# Recognition of a DksA/TraR-type zinc finger protein by a helical minibinder

The target was a protein from Actinomycetota containing a DksA/TraR C4-type zinc finger domain. Its binding site combined two neighbouring helices with a stretch near the C-terminus, and presented aliphatic and aromatic surfaces among acidic and basic side chains.

Target sequence: MEKSIKGASKGGTKSADSNRPNVAAVTIPPIADLSDEELDELSPEEFIVGQKELLASEREILLDQAANLKAEADRLAMDAEPGEVQFDEESGEGGTTTIDRERDLALAAQARAGVEEIDEAFRRINMGNYGVCENCKNPIPRARLRALPYAKLCVRCKAGGLSALR

Starting binder, 65 residues in two helices: DEDDEEEEKIFISLNVELLKMIRKMRKKIKDKDGDGESSPHKRRKLRSMFRNFLQLRRYFLNDDD

Predicted structure:
């Protein structure tokens, strides 16, 4: 009954050298995981590669969710009998399949509008003017572009609202 | 000026977290589909998280519209 050998191997020297993950040698880690200092140290080419990965990843999520919302709306349309109220724990009363379907379709449309904005950001990359504030023409900080790879304004111009007045 | 930068860091953190949660929930739903049908509760929760993500996204973008 005493043959639990699990404790004996951890002192064993798995020689797990974890000072440096080998992954860093080939690909840029998710750019969102970099410190601001590491982000600023990227070459322009490395930064653009990371931004393209962020844009593609978010684009895929938006498309996937738009498709899922559309499929849910279609499912609700199949079950739309006027006399039955769909069970719904979260959104309170409103309670008809028609309302839920319209909500799903509106979210799907918003998601597809987001895809269009991401495709515009890809065009700015291809044209070479990615990362330039459309209002003040200064570079948008890399930290902001990391969070919002589709951003067209720096945080000050966005916060100022009517940039023509300022 | 520092207030603008700190505010942006907060929103960056929220955006990253929302995307991570959405990815994680998508994987859970897909695993259930392979094993059976996905839970209506999980799909509804994913819809709610996705709506919050879109609202946060619009905050960053629609100020110029």
């Amino acid at each position: 009954m005493e043959k639990s050998i699990k404790g004996a191997s951890k002192g064993g020297t798995k020689s797990a050298d974890s000072n440096r993950p080998n992954v860093a040698a080939v690909t840029i880690p998710p750019i969102a995981d970099l410190s601001d200092e590491e982000l600023d140290e990227l070459s322009p080419e490395e930064f653009i590669v990371g931004q393209k990965e962020l844009l593609a990843s978010e684009r895929e999520i938006l498309l996937d969710q738009a498709a899922n919302l559309k499929a849910e709306a279609d499912r609700l349309a199949m079950d739309a009998e006027p006399g039955e109220v769909q069970f719904d724990e979260e959104s309170g009363e409103g309670g008809t399949t028609t309302i839920d379907r319209e909500r799903d379709l509106a979210l799907a449309a918003q998601a597809r509008a987001g895809v269009e904005e991401i495709d515009e950001a890809f065009r700015r990359i291809n044209m070479g003017n990615y990362g330039v504030c459309e209002n003040c023409k200064n570079p948008i900080p890399r930290a902001r572009l990391r969070a919002l790879p589709y951003a067209k304004l720096c945080v000050r111009c966005k916060a100022g609202g009517l940039s023509a007045l300022r | 000026d520092e207030d603008d930068e700190e505010e942006e860091k907060i929103f960056i953190s929220l955006n990253v977290e929302l995307l991570k949660m959405i990815r994680k929930m998508r994987k859970k739903i897909k695993d259930k589909d392979g094993d059976g049908e996905s839970s209506p509760h999980k799909r509804r929760k994913l819809r709610s998280m996705f709506r919050n993500f879109l609202q946060l996204r619009r905050y960053f973008l629609n100020d110029d519209d």

All structures, and all judgments of whether binding rose, fell or held, were computed rather than measured. Each mutant was built on and compared with the template, meaning the best design up to that point.

## F50W

Phe50, in the binder's second helix, lay against the target's Leu62, Gln65, Leu69 and Ala111. With F50W, affinity was predicted to decrease. The mutant could not be placed reliably on the target, perhaps because the larger indole did not fit a space suited to a phenyl ring. The template was retained.

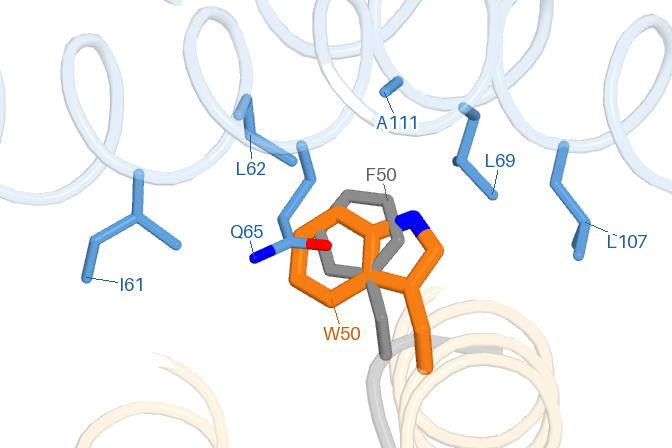
F50W near the target's Leu62, Gln65, Leu69 and Ala111, with the old side chain gray, the new one orange and target residues blue. Each close-up shows one of several predicted models, with close polar atoms joined by dashes; the text follows the consensus of the predictions, so the two can differ.

## Y59F

Tyr59, late in the second helix, rested on the target's Lys158. Y59F left the binder neither more nor less potent in the prediction, and was not adopted. Phe59 only grazed the lysine, suggesting that neither the hydroxyl nor close packing there contributed much.

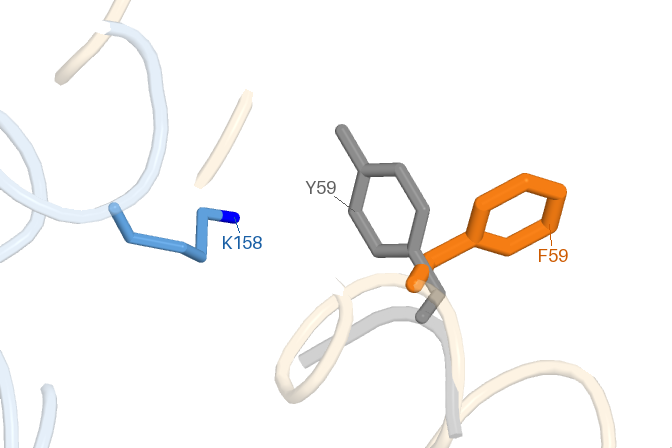
Y59F beside the target's Lys158.

## R43E + F60Y

In the second helix, Arg43 sat near the like-charged Arg75 of the target, while Phe60 contacted the target's Leu148 and Lys158. The double mutant's computed affinity was maintained, and the template stood. Glu43 found no lasting partner. Tyr60 kept both contacts and added a backbone hydrogen bond to Lys158. Removing a possible repulsion and adding a hydroxyl thus brought no net benefit.

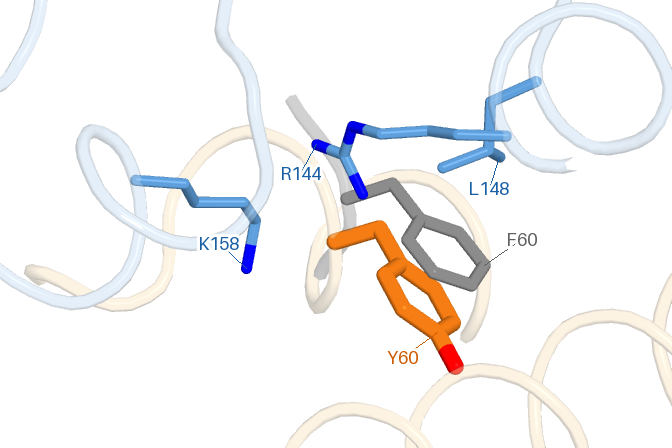
F60Y with the target's Arg144, Leu148 and Lys158.

## F50Y + L54T

Phe50 occupied its largely nonpolar site, and Leu54, one turn along, brushed the target's Leu62, Leu107, Gln110 and Ala111. The pair was notable for a predicted impairment of binding, and was discarded. No dependable binding mode emerged. Both mutations brought hydroxyls to a hydrophobic face, where shedding water would be costly, but their effects could not be separated.

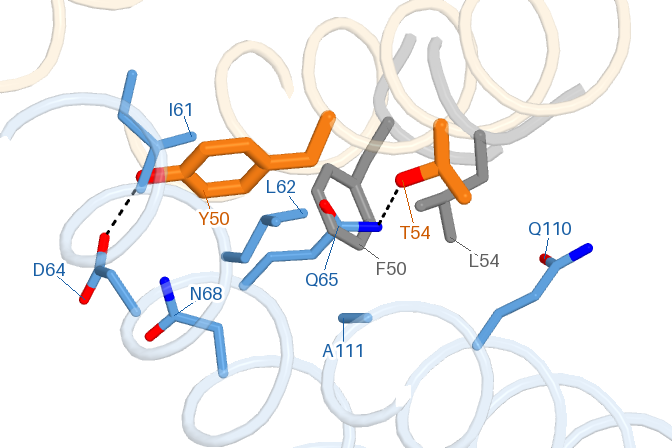
F50Y + L54T near the target's Leu62, Gln65, Gln110 and Ala111.

## F50K

F50K put a flexible, charged chain in place of the ring that touched the target's Leu62 and Leu69. The mutant was predicted to associate less readily than the template and was dropped. Its position on the target was uncertain. Lysine probably lost the ring's packing while bringing a charge into poorly compensating surroundings.

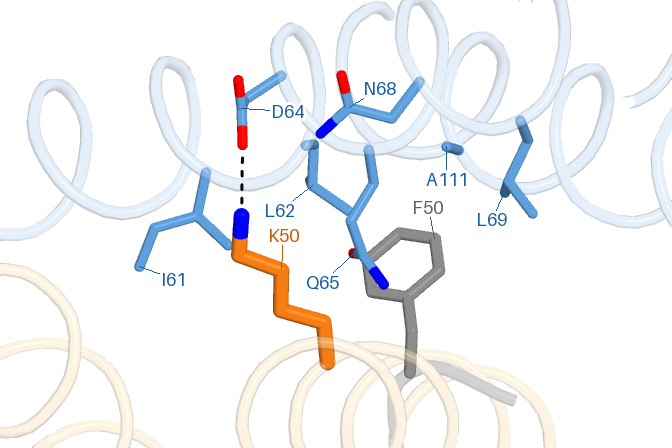
F50K among the target's Leu62, Gln65, Leu69 and Ala111.

## E8N

Glu8, in the first helix, formed a salt bridge with the target's Arg144 and lay against its Val155. Given E8N, the mutant was expected to equal the template, which was kept. Asn8 scarcely reached Arg144, while the binder's Phe11 settled onto the target's Ala147 and Leu148. Either the salt bridge was worth little or new packing offset its loss.

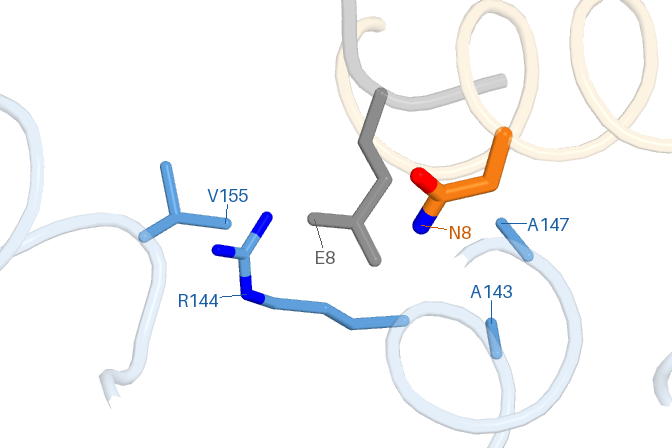
E8N near the target's Arg144, Ala147 and Val155.

## R44A

Arg44, early in the second helix, hydrogen-bonded to the target's Ser91. After R44A, affinity seemed likely to stay put, so the template remained. Ala44 made no persistent contact. An exposed hydrogen bond competes with water, which may explain why this one appeared dispensable.

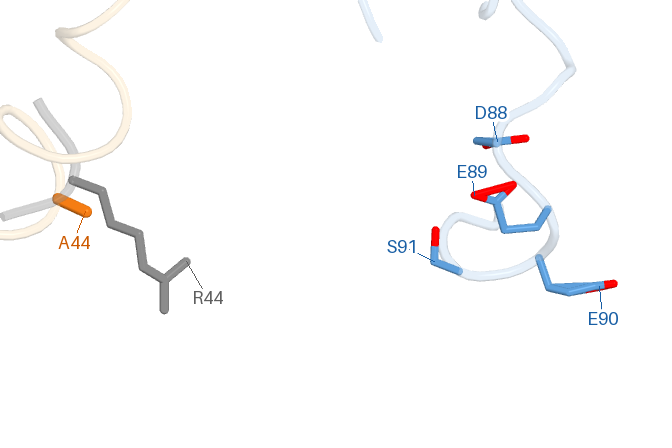
R44A beside the target's Asp88, Glu89, Glu90 and Ser91.

## F60L

Phe60, near the end of the second helix, contacted the target's Leu148 and Lys158. F60L rendered the binder more potent in the prediction and became the template. Leu60 kept the Leu148 contact but no longer packed against Lys158. The binder's Leu54, Arg57 and Leu61 gained contacts with the target's Gln110, Tyr150 and Ala151, respectively, although Arg57 left the target's Gly114. The smaller side chain may have let the helix seat more closely.

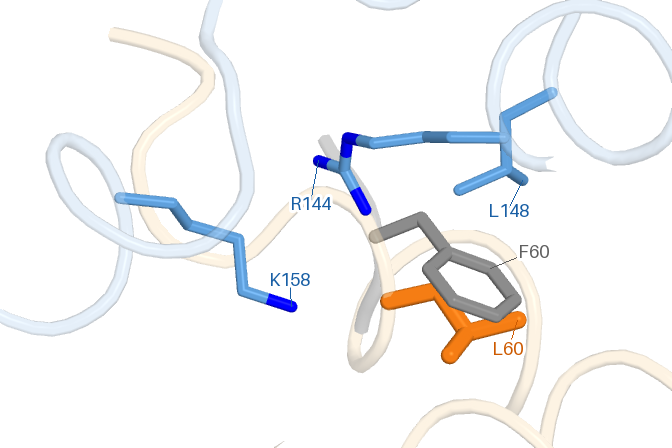
F60L with the target's Arg144, Leu148 and Lys158.

## L19M + L54M

Leu19, in the first helix, touched the target's Ile61, and Leu54 now touched its Gln110. The double mutant's predicted affinity decreased, and it was set aside. No well-defined complex resulted. Methionine preserves hydrophobicity but is more flexible than leucine; that may have mattered at either position, though no contacts were available to tell.

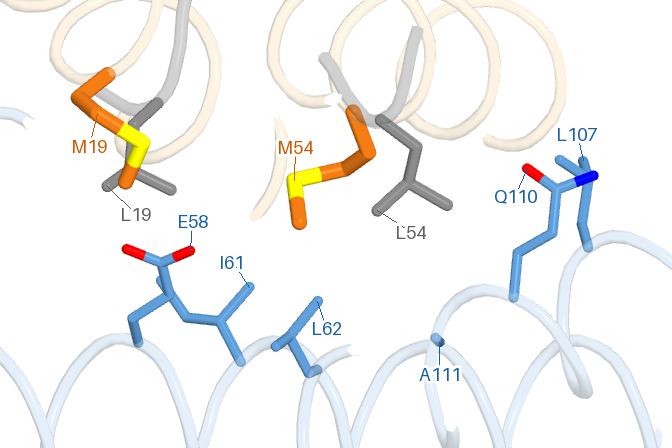
L19M + L54M laid onto the earlier design's pose, near the target's Ile61, Leu62, Leu107 and Gln110.

## N15F + R57K

Asn15, in the first helix, had no stable partner in this template. Arg57, in the second, formed salt bridges with the target's Glu58 and Glu117, and both lay against and hydrogen-bonded to its Tyr150. The pair stood out for greatly improving predicted binding, and both mutations were carried forward.

Phe15 covered the target's Leu148, alongside the binder's Leu60. Lys57 retained the Glu58 salt bridge and the packing on Tyr150. A larger hydrophobic cluster with a preserved ion pair plausibly outweighed the lost polar contacts, but neither mutation was tested alone.

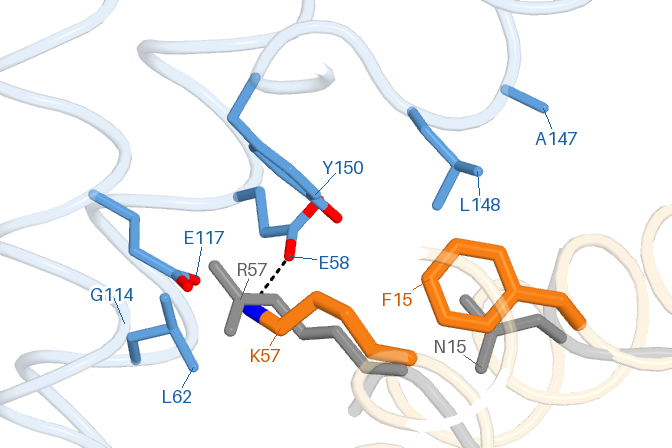
N15F + R57K with the target's Glu58, Glu117, Leu148 and Tyr150.

## L19R

Leu19 now only skimmed the target's Glu58 and Ile61. The L19R mutant was predicted to associate as readily as the template and was not taken up. Arg19 paired with Glu58 and hydrogen-bonded to the target's Tyr150 and Ala147 backbone, while the binder's Lys57 switched from Glu58 to the target's Glu117. The new bonds may simply have repaid the cost of desolvating arginine.

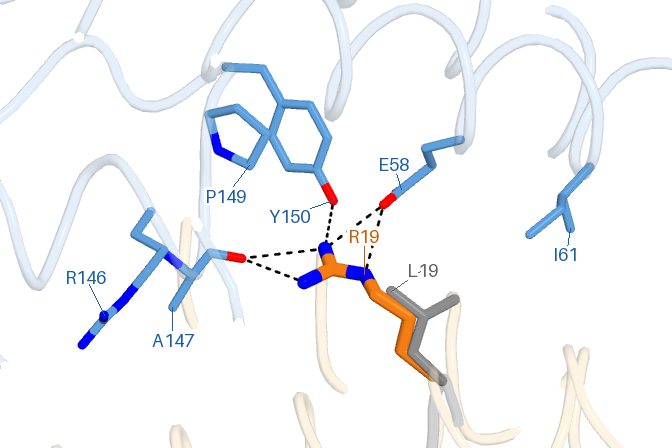
L19R near the target's Glu58, Ile61, Ala147 and Tyr150.

## L19F + K57L

Leu19 lay lightly on the target's Glu58 and Ile61, and Lys57 engaged its Glu58 and Tyr150. Given these two mutations, the binder was expected to fall far short of the template, which stayed. The mutant had no trustworthy placement. Leucine could not offer Glu58 a countercharge, a likely penalty, although crowding by Phe19 could also have contributed.

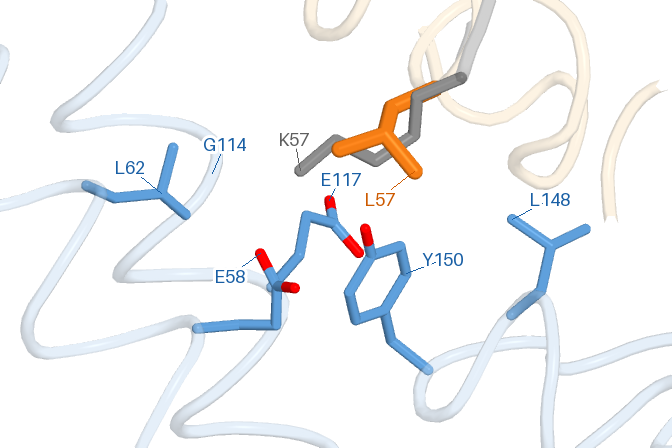
K57L among the target's Glu58, Glu117 and Tyr150.

## R26K + D63E

Arg26, in the first helix, lay against the target's Asp64 in a salt bridge, and Asp63, in the binder's tail, touched the target's Lys158. With both exchanged, affinity was predicted to hold steady, and neither was kept. Lys26 contacted the target's Ile61 and Asp64 without the salt bridge, and Glu63 moved to its Leu153. These charge-conserving changes apparently traded contacts of similar value.

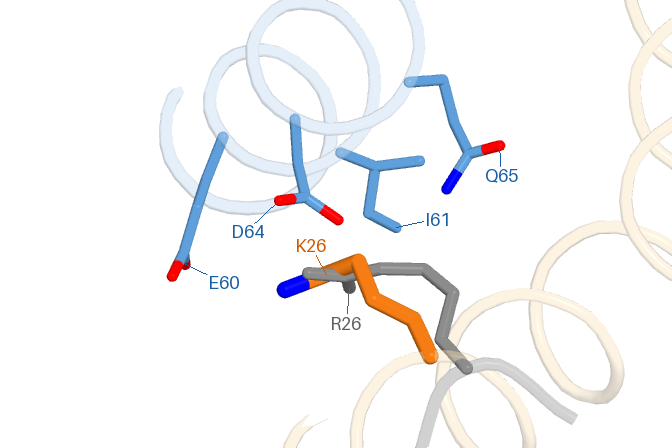
R26K beside the target's Glu60, Ile61 and Asp64.

## F50H

Phe50 still lay against the target's Leu62, Gln65, Leu69 and Ala111. F50H rendered the binder far less potent in the prediction and was rejected. The model gave no convincing arrangement of the complex. Imidazole is aromatic but smaller and more polar than phenyl; together with the tryptophan and lysine results, this suggested that the site selected for both size and hydrophobicity.

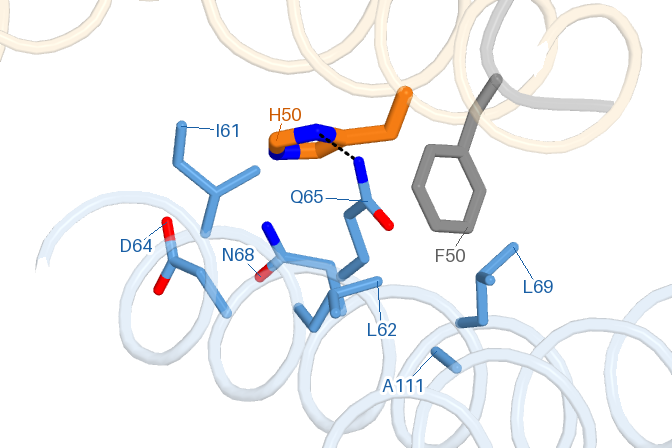
F50H among the target's Leu62, Gln65, Leu69 and Ala111.

## R26K + L54M

Arg26 was paired with the target's Asp64, and Leu54 rested on its Gln110. This mutant's computed affinity was maintained, leaving the template unchanged. Lys26 kept the salt bridge this time, and Met54 reached the target's Leu62 and Leu107 as well as Gln110. That tolerance cast suspicion on L19M in the earlier methionine pair, although the template had since changed.

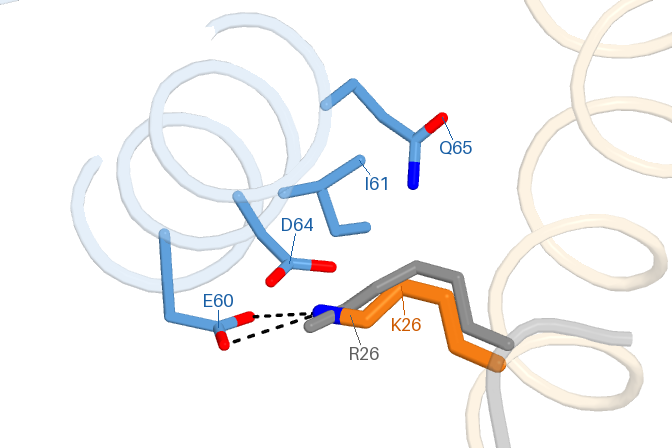
R26K with the target's Ile61, Asp64 and Gln65.

## D63E

Asp63, which touched the target's Lys158, was next lengthened on its own. D63E was informative in that it did not move predicted binding, and the template was retained. Glu63 held no consistent contact, implying that the tail's touch on Lys158 counted for little.

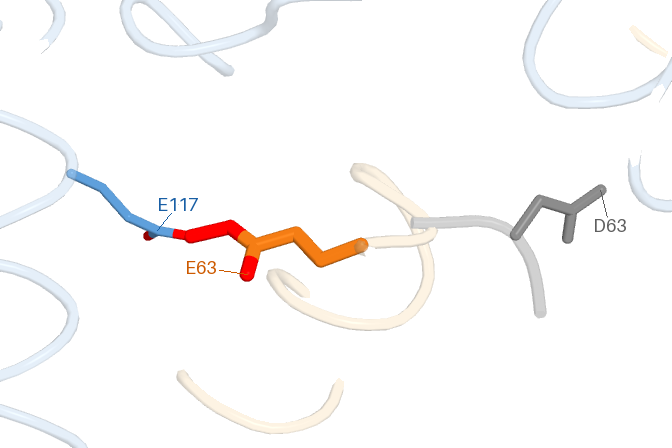
D63E, with the old binder laid onto the new pose and the target's Glu117 drawn.

## D4N + F15V

In the first helix, Asp4 just reached the target's Ala159, and Phe15 covered its Leu148. The mutant was predicted to associate less readily than the template and was not pursued. Asn4 remained marginal, while Val15 contacted the target's Ala147 instead of Leu148. The shorter side chain probably thinned the hydrophobic cluster, though an effect of D4N could not be excluded.

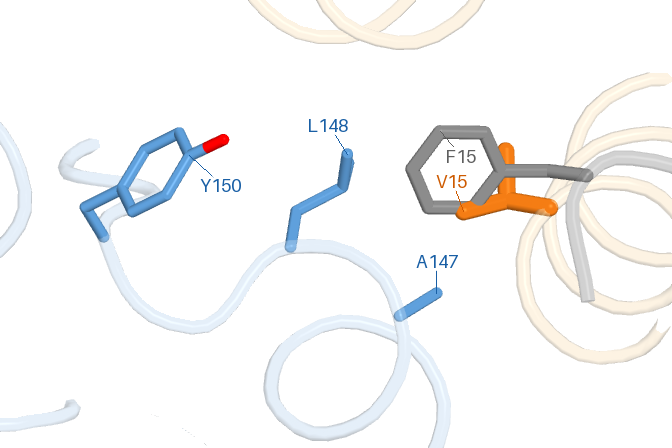
F15V near the target's Ala147, Leu148 and Tyr150.

## L54R + L60I

Leu54 contacted the target's Gln110, while Leu60 lay on its Leu148 and made a backbone hydrogen bond to its Arg144. Given L54R + L60I, binding was expected to fall well below that of the template, which was kept. The complex could not be modelled with assurance. Arginine may have brought charge into a nonpolar contact, or the β-branched isoleucine may have disturbed the helix end.

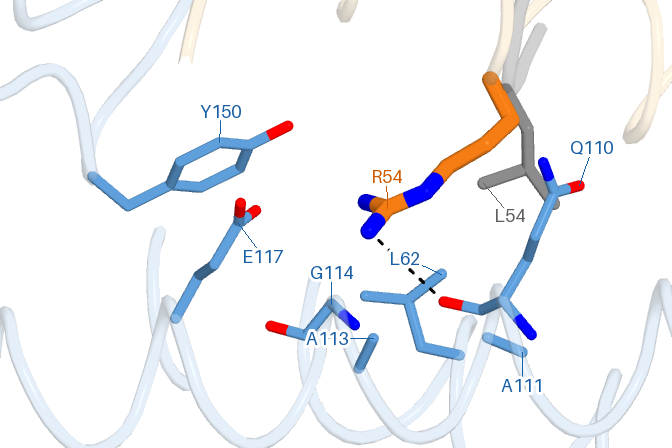
L54R near the target's Leu62, Gln110, Ala111 and Glu117.

## S39I + D63G

Ser39, at the start of the second helix, had no regular contact with the target, and Asp63 touched the target's Lys158. With these mutations, affinity was predicted to increase, and both were adopted. Ile39 likewise stayed clear, and Gly63 only brushed the target's Lys158 and Ala159. The binder's Arg43 no longer approached the target's Arg75, but its Arg47 lost contact with the target's Leu107. The contacts did not clearly explain the gain or assign it to either mutation.

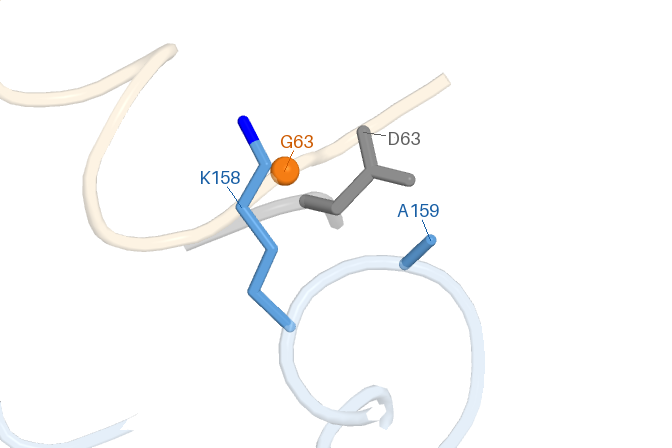
D63G beside the target's Lys158 and Ala159.

## The resulting binder

The best design carried N15F + S39I + R57K + F60L + D63G. Its predicted binding far exceeded that of the starting design, and its interface was modelled with confidence.

Final sequence: DEDDEEEEKIFISLFVELLKMIRKMRKKIKDKDGDGESIPHKRRKLRSMFRNFLQLKRYLLNGDD

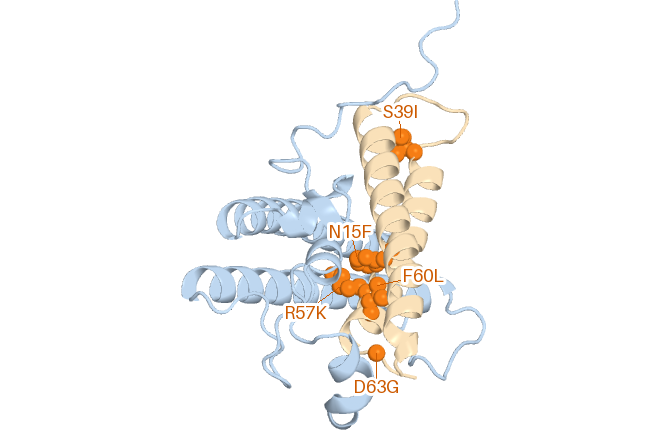
The final complex, with the target pale blue, the binder pale orange and side chains differing from the start shown as orange spheres.

## What the target asked of a binder

The predictions favored two hydrophobic anchors. One was the binder's Phe50, against the target's Leu62, Gln65, Leu69 and Ala111, supported by leucine or methionine at binder position 54. The other gathered the binder's Phe15, Leu60 and Leu61 around the target's Leu148, with leucine preferred to phenylalanine at position 60. Between them, the favored designs kept a positive side chain at position 57, facing the target's Glu58 and Tyr150.

Salt bridges from the binder's Glu8, Arg26 and Arg47 to the target's Arg144, Asp64 and Asp104, respectively, completed the interface. The changes tried at binder positions 8, 26, 44 and 59 made little predicted difference.

The predictions most clearly disfavored larger, polar or charged replacements for Phe50. On the weaker evidence of double mutants, they also argued against a small residue at position 15, methionine or phenylalanine at 19, polar or charged residues at 54, loss of the charge at 57, and isoleucine at 60.